Student: The target is a Pcc1-like subunit of the KEOPS complex from Methanobacteriaceae. Where does our minibinder sit on it?

Target sequence: MGIIEGVETELEMKFETQQDAEIVLRSVEPEIRTAPSERTSVNIDLSGNVLKIKIDAEDTTSLRASLNSYLRWVKLSYEVLELKKFVNRPSKN

Starting binder: MSEEEIIELFKKLMAALLPDGEVVEAEVEFDGDRARLRQWIDMEPKGLEIYSETVMTFKEEEE

The predicted pose of the binder on its target:
């Protein structure tokens, strides 16, 4: 095989509910819009309870950096979501 | 670029996905001018499952 012309990753993230996926989507979309994208292209889409992120990059270094950033944001958003569900449960009354 | 070198690049990409996840299964496929890595990952906290497909596309090298 020759020289790398491009790399792409598609992530399919399956949440327990569609509601969870929507919350994470709304948390991540603003970060996509504000990020520089000259060397990468990012698309995000939701189907049911599956959040899809597709990243197209010119090289593996750019792809890896983007993956780290977006997955970190997704994970943090999901951790906050799960914590809020736990705290808001009406279990004391 | 050899298959071994491509696999090492995929390993570096897998490391980027794994700091808080566990890979359940991974497959590498070579097909013409493309190499594909497929991964299935369970993330913490529970309830988040990730399927990842990474494709490298190659072009001819000019002398």
């Amino acid at each position: 095989m020759g020289i790398i012309e491009g790399v792409e990753t598609e992530l399919e993230m399956k949440f327990e509910t569609q509601q969870d996926a929507e919350i994470v989507l709304r948390s991540v979309e603003p970060e996509i819009r504000t990020a520089p994208s000259e060397r990468t292209s990012v698309n995000i889409d939701l189907s049911g309870n599956v959040l899809k992120i597709k990243i197209d990059a010119e090289d593996t270094t750019s792809l890896r950096a983007s993956l780290n950033s977006y997955l970190r944001w997704v994970k943090l958003s999901y951790e906050v979501l799960e914590l809020k569900k736990f705290v808001n449960r009406p279990s004391k009354n | 670029m050899s298959e071994e070198e491509i696999i090492e690049l995929f390993k570096k990409l897998m490391a980027a996905l794994l700091p808080d996840g566990e890979v359940v299964e991974a497959e590498v496929e070579f097909d013409g001018d493309r190499a594909r890595l497929r991964q299935w990952i369970d993330m913490e906290p529970k309830g988040l499952e990730i399927y990842s497909e990474t494709v490298m596309t190659f072009k001819e090298e000019e002398e």

Tutor: The site is an exposed strand edge and the helical surface beside it. The binder's third strand pairs with target residues I3 to K14 through backbone hydrogen bonds, while its first helix lies against target L63, R64, L67, L71 and K75. All structures and outcomes here are computed, with no experimental check.

Student: The first trial is S52N. Binder S52, in the third strand, only grazes target T9, E10 and L11. Where does this variant stand against the start?

Tutor: Level in predicted binding, so the start remains the running best. The asparagine rests against target L11, but that closer contact appears to add little.

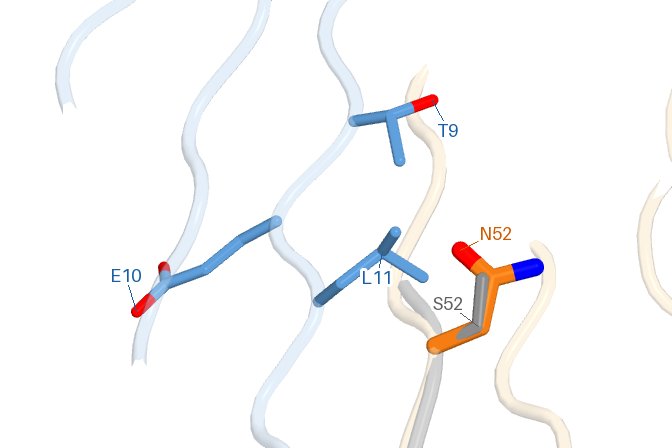
S52N beside target T9, E10 and L11, with the old side chain gray, the new one orange and target residues blue. Throughout, dashed lines are the polar contacts of just the one model drawn; the text goes by what most predictions agree on, which may be fewer bonds.

Student: On the same strand, binder I50 touches target M13, and binder E53 pairs its backbone with target E10. Does I50R+E53S help or hurt?

Tutor: It hurts predicted binding and is dropped. The arginine still touches target M13, and the serine keeps the backbone pairing. Placing a charge against a nonpolar surface may be costly, though the two mutations are not separated.

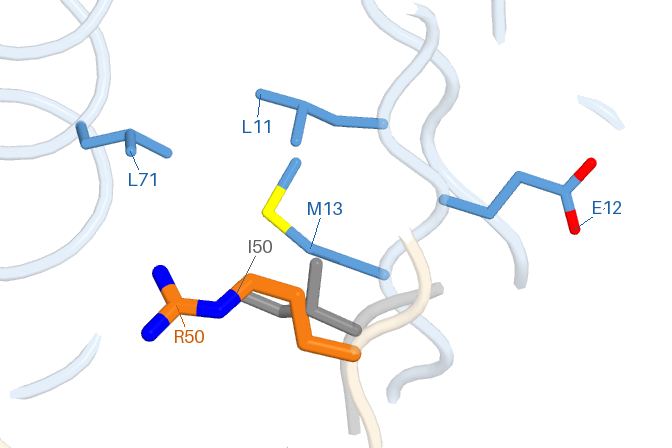
I50R with target L11, E12, M13 and L71.

Student: Binder D20, in the first helix, forms a salt bridge with target K75. How would binding shift with D20Y?

Tutor: It is predicted to strengthen, and this becomes the running best. The tyrosine lies against target N68, L71, R72 and K75, and hydrogen bonds to both the side chain and backbone of N68. A broad ring with a polar tip probably gains more from this helical surface than the salt bridge does.

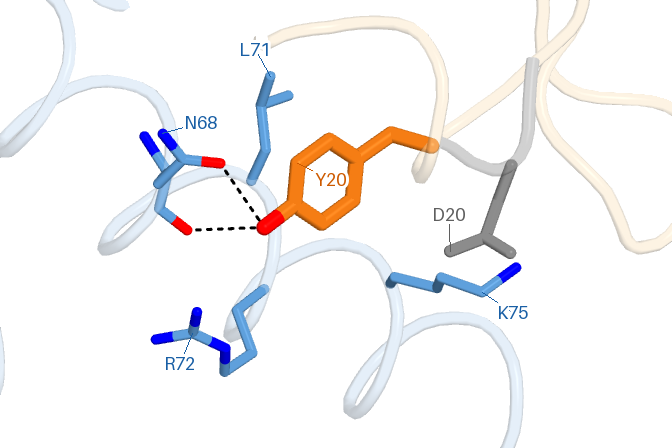
D20Y with target N68, L71, R72 and K75.

Student: Binder loop residue E44 has a backbone hydrogen bond with target K75, and binder L48, in the third strand, nestles among target M13, F15 and Y78. Would E44A+L48K make binding worse or better?

Tutor: Worse, by prediction, so neither is kept. The alanine has no lasting target contact. The lysine retains target Y78 and forms a salt bridge with E16, but leaves M13 and F15. Losing that nonpolar packing is a plausible cause, although E44A may contribute.

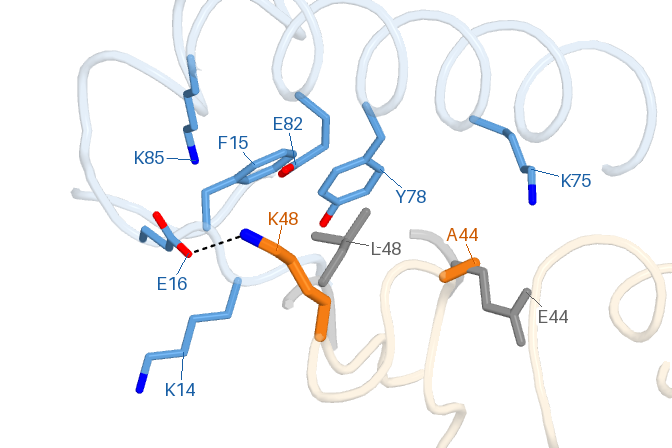
E44A+L48K with target K14, F15, E16, K75, Y78, E82 and K85.

Student: Next is E44P+T57R. Binder E44 has that bond with target K75, and binder T57, in the third strand, pairs with the backbone of target E5 and G6. Where does this stand relative to the running best?

Tutor: Ahead in predicted binding, so both mutations join D20Y. The proline only brushes target Y78. The arginine keeps the pairing, lies over target G6 and forms a salt bridge with E8. A positive charge may suit this acidic strand, and proline may stiffen the loop, but neither can be credited alone.

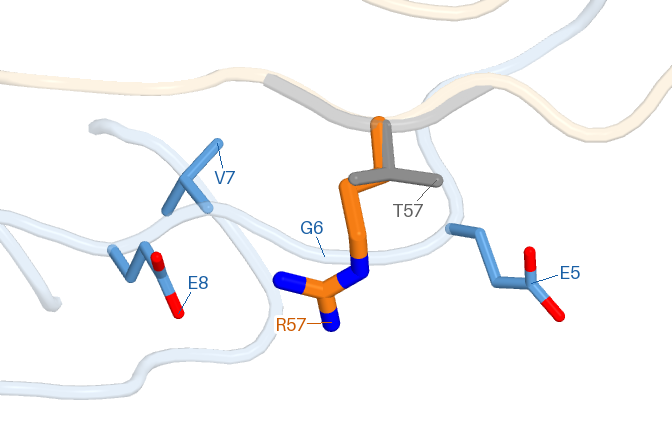
T57R with target E5, G6, V7 and E8.

Student: In the third strand, binder Y51 and V55 pair with the backbones of target E12 and E8, and the tyrosine also leans on E12. Does Y51I+V55I help or hurt?

Tutor: Neither, in the prediction, and the running best stands. Both backbone pairings survive while the ring's contact disappears, suggesting that the backbone does most of the work here.

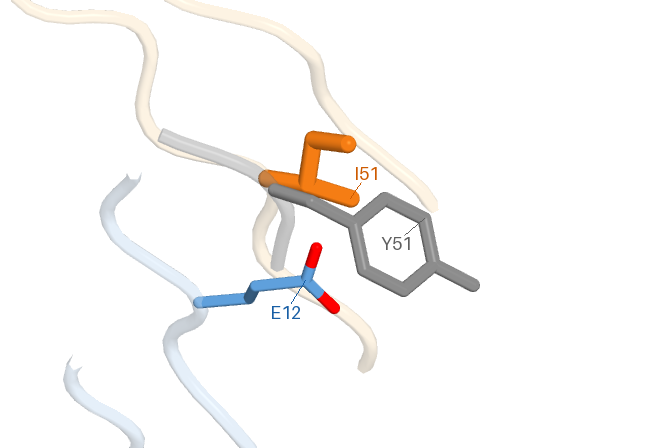
Y51I with target E12.

Student: On that strand, binder L48 now touches target F15 and Y78, and binder M56 touches target V7. How would binding shift with L48F+M56I?

Tutor: It is predicted to weaken greatly, so the pair is discarded. The phenylalanine reaches target M13, F15, V74 and Y78, and the isoleucine meets target I4 and V7. Elsewhere, binder Y20 loses its side-chain hydrogen bond and packing with target N68, and binder P45 leaves target E82. The new shapes may shift how the binder sits, but which mutation is responsible is unclear.

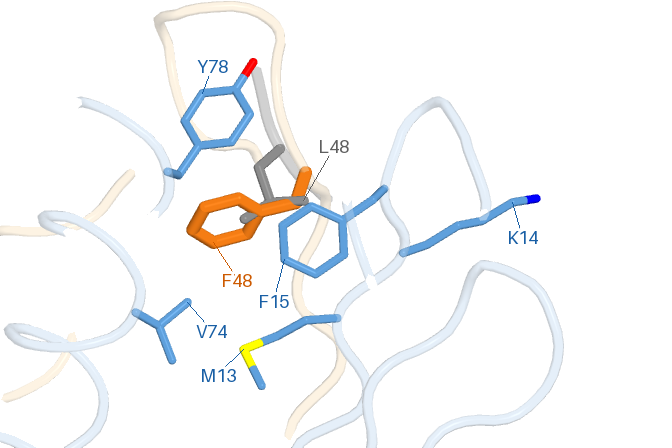
L48F with target M13, K14, F15, V74 and Y78.

Student: Would V55I alone, where the valine pairs with the backbone of target E8, make binding worse or better?

Tutor: Neither better nor worse, as modelled, so it is not kept. Isoleucine preserves the pairing, and its extra carbon finds no new contact.

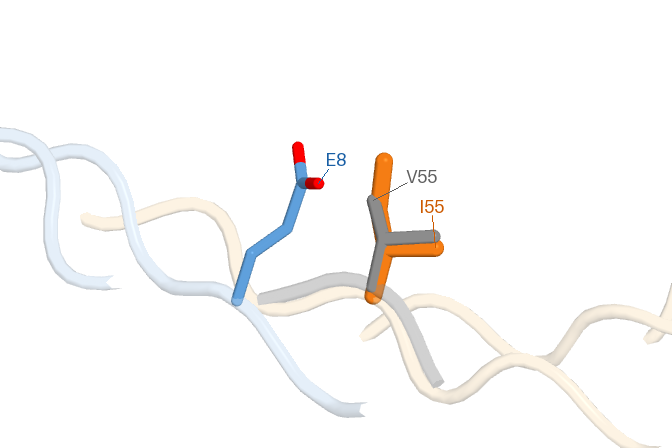
V55I with target E8.

Student: Binder E53 pairs with the backbone of target E10. Where does E53R stand against the running best?

Tutor: Level in the prediction, so the glutamate stays. The arginine forms salt bridges with target E10 and E12, but approaches the positive target K52. Binder E49 also loses its pairing with target K14, and the ring of binder Y51 leaves target E12. The gains and losses may cancel.

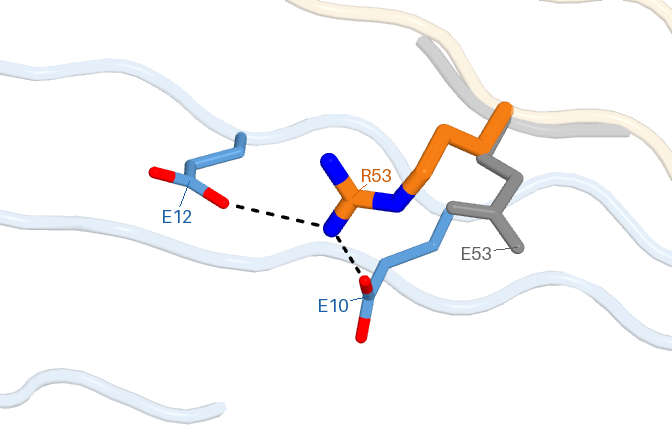
E53R with target E10 and E12.

Student: Back at binder Y51 and V55, opposite target E12 and E8, does Y51K+V55N help or hurt?

Tutor: Neither, as computed, and nothing is carried forward. The backbone bonds persist, and the lysine forms no salt bridge with target E12. Both positions seem to tolerate quite different side chains.

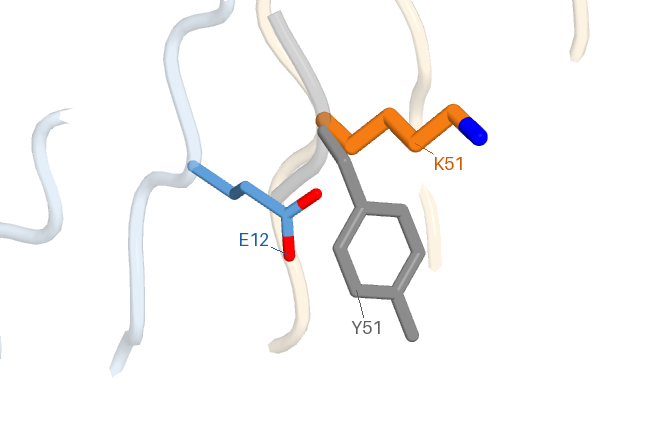
Y51K with target E12.

Student: Binder K59 ends the third strand, pairing with target I3 and touching E5, while binder E60, in the following loop, has no consistent partner. How would binding shift with K59E+E60V?

Tutor: It is not expected to shift, so the running best is unchanged. The new glutamate keeps the pairing but loses the contact with target E5, and the valine finds no partner. The lysine side chain probably contributes little.

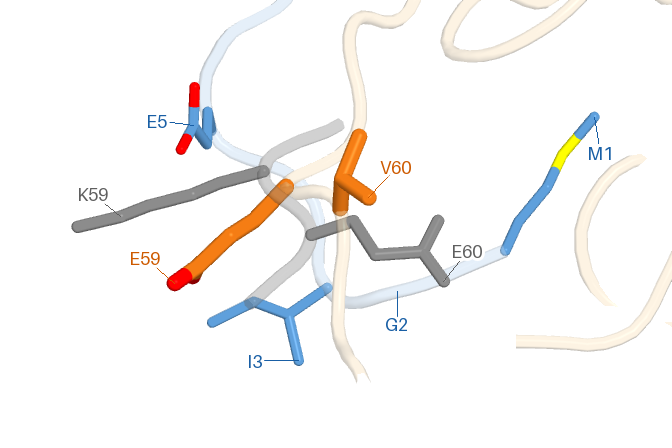
K59E+E60V with target M1, G2, I3 and E5.

Student: Binder M56 rests against target V7. Would M56L make binding worse or better?

Tutor: Neither, by prediction, so methionine stays. Leucine also touches target V7 and seems an adequate nonpolar substitute. That does not clear the earlier M56I, because isoleucine branches closer to the backbone and fits differently.

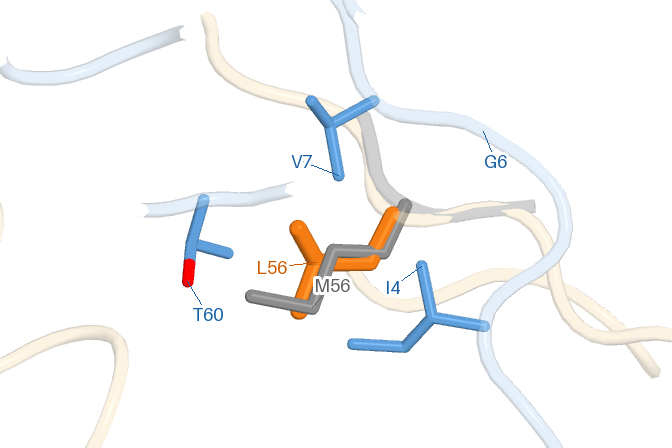
M56L with target I4, G6, V7 and T60.

Student: Binder loop residue K46 has a backbone hydrogen bond with target Y78 and a salt bridge with E82. Where does K46N stand?

Tutor: Level with the running best in predicted binding, and it is not adopted. Asparagine keeps the bond with target Y78 and hydrogen bonds to E82, so a neutral polar contact apparently serves about as well as a charged one.

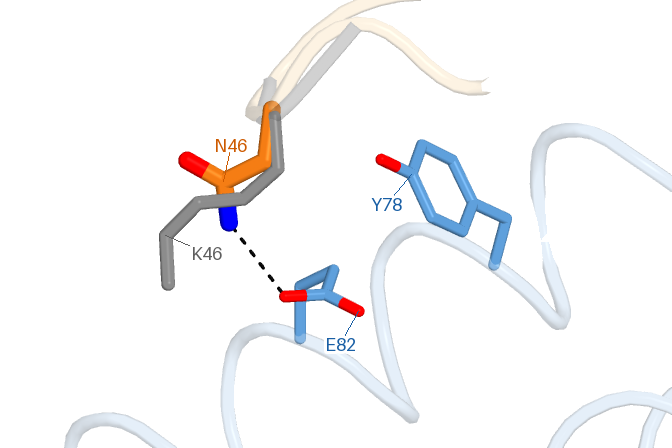
K46N with target Y78 and E82.

Student: Does V55T, at the binder valine paired with target E8, help or hurt?

Tutor: Neither, the prediction says, and valine stays. Threonine holds the same backbone bond, as isoleucine and asparagine do, which again suggests that this side chain matters little.

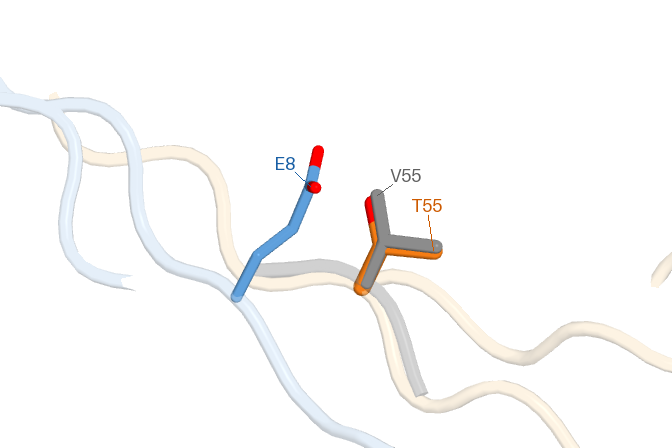
V55T with target E8.

Student: Binder Y20 hydrogen bonds to target N68 and lies against L71, R72 and K75. How would binding shift with the reversal Y20D?

Tutor: It is predicted to weaken sharply, so tyrosine is retained. Aspartate regains the salt bridge with target K75 but gives up the ring's packing and hydrogen bonds. Other contacts also go, including binder M1 with target I4 and binder M43 with target Y78. The tyrosine probably helps seat the wider interface.

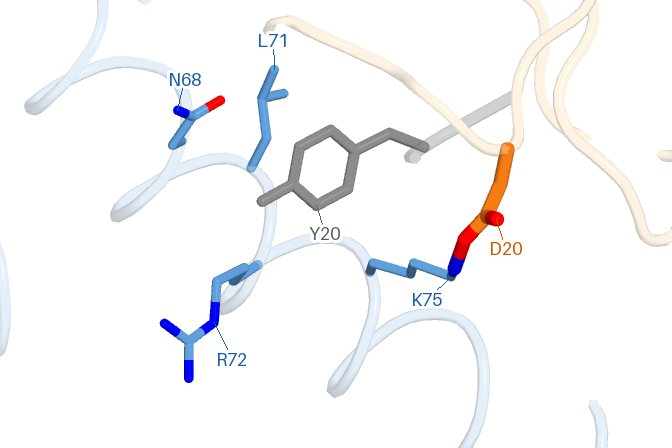
Y20D with target N68, L71, R72 and K75.

Student: Binder Y20 has those same helical contacts, and binder R57 touches target G6 and bridges to E8. Would Y20D+R57T make binding worse or better?

Tutor: Far worse in the prediction, so both are rejected. Aspartate bridges to target K75 but sits near the negative E79. Threonine keeps the backbone pairing while losing the arginine's other contacts. Since Y20D alone already causes a large drop, this does not show what the arginine is worth.

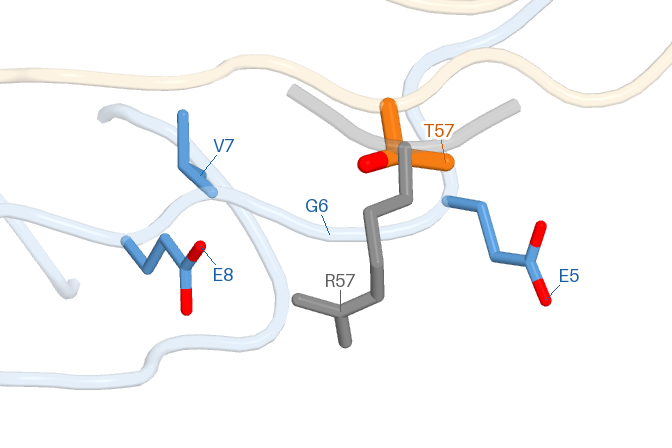
R57T with target E5, G6, V7 and E8.

Student: Which design is the best overall?

Tutor: The one carrying D20Y+E44P+T57R. It is predicted to bind better than the start, and its interface is modelled with confidence.

Final binder: MSEEEIIELFKKLMAALLPYGEVVEAEVEFDGDRARLRQWIDMPPKGLEIYSETVMRFKEEEE

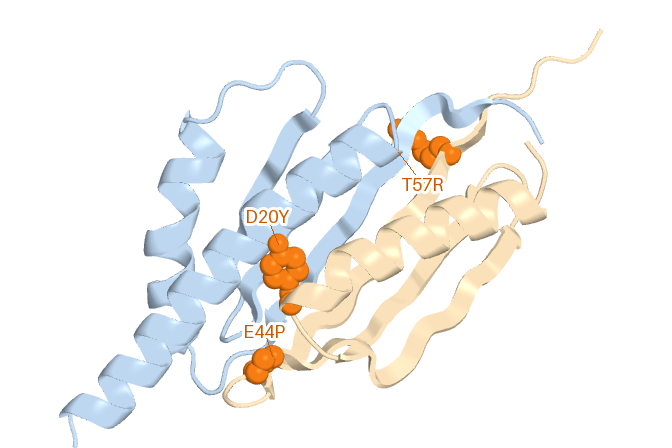
The whole final complex, with the target pale blue, the binder pale orange and the side chains of D20Y+E44P+T57R as orange spheres.

Student: So what does this target want from a binder?

Tutor: The predictions favor a strand paired along target I3 to K14, together with close packing on the neighboring helical surface. The clearest preference is tyrosine at binder position 20, spanning target N68 to K75. Proline at binder 44 and arginine at 57, the latter reaching target E8, are favored as a pair.

They also favor keeping binder L48 and I50 against target M13, F15 and Y78, although that evidence comes from double mutations. Methionine or leucine suits binder 56, and lysine or asparagine suits 46. Binder L13, L17 and F58 supply further nonpolar contacts, but no trial varies them. Binder 51, 53, 55 and 59 seem to work mainly through their backbones.

The changes to avoid are aspartate at binder 20 and, less certainly, a positive charge at 48 or 50, or phenylalanine at 48 combined with isoleucine at 56. Extra contacts or salt bridges at one position need not improve predicted binding when others are lost elsewhere.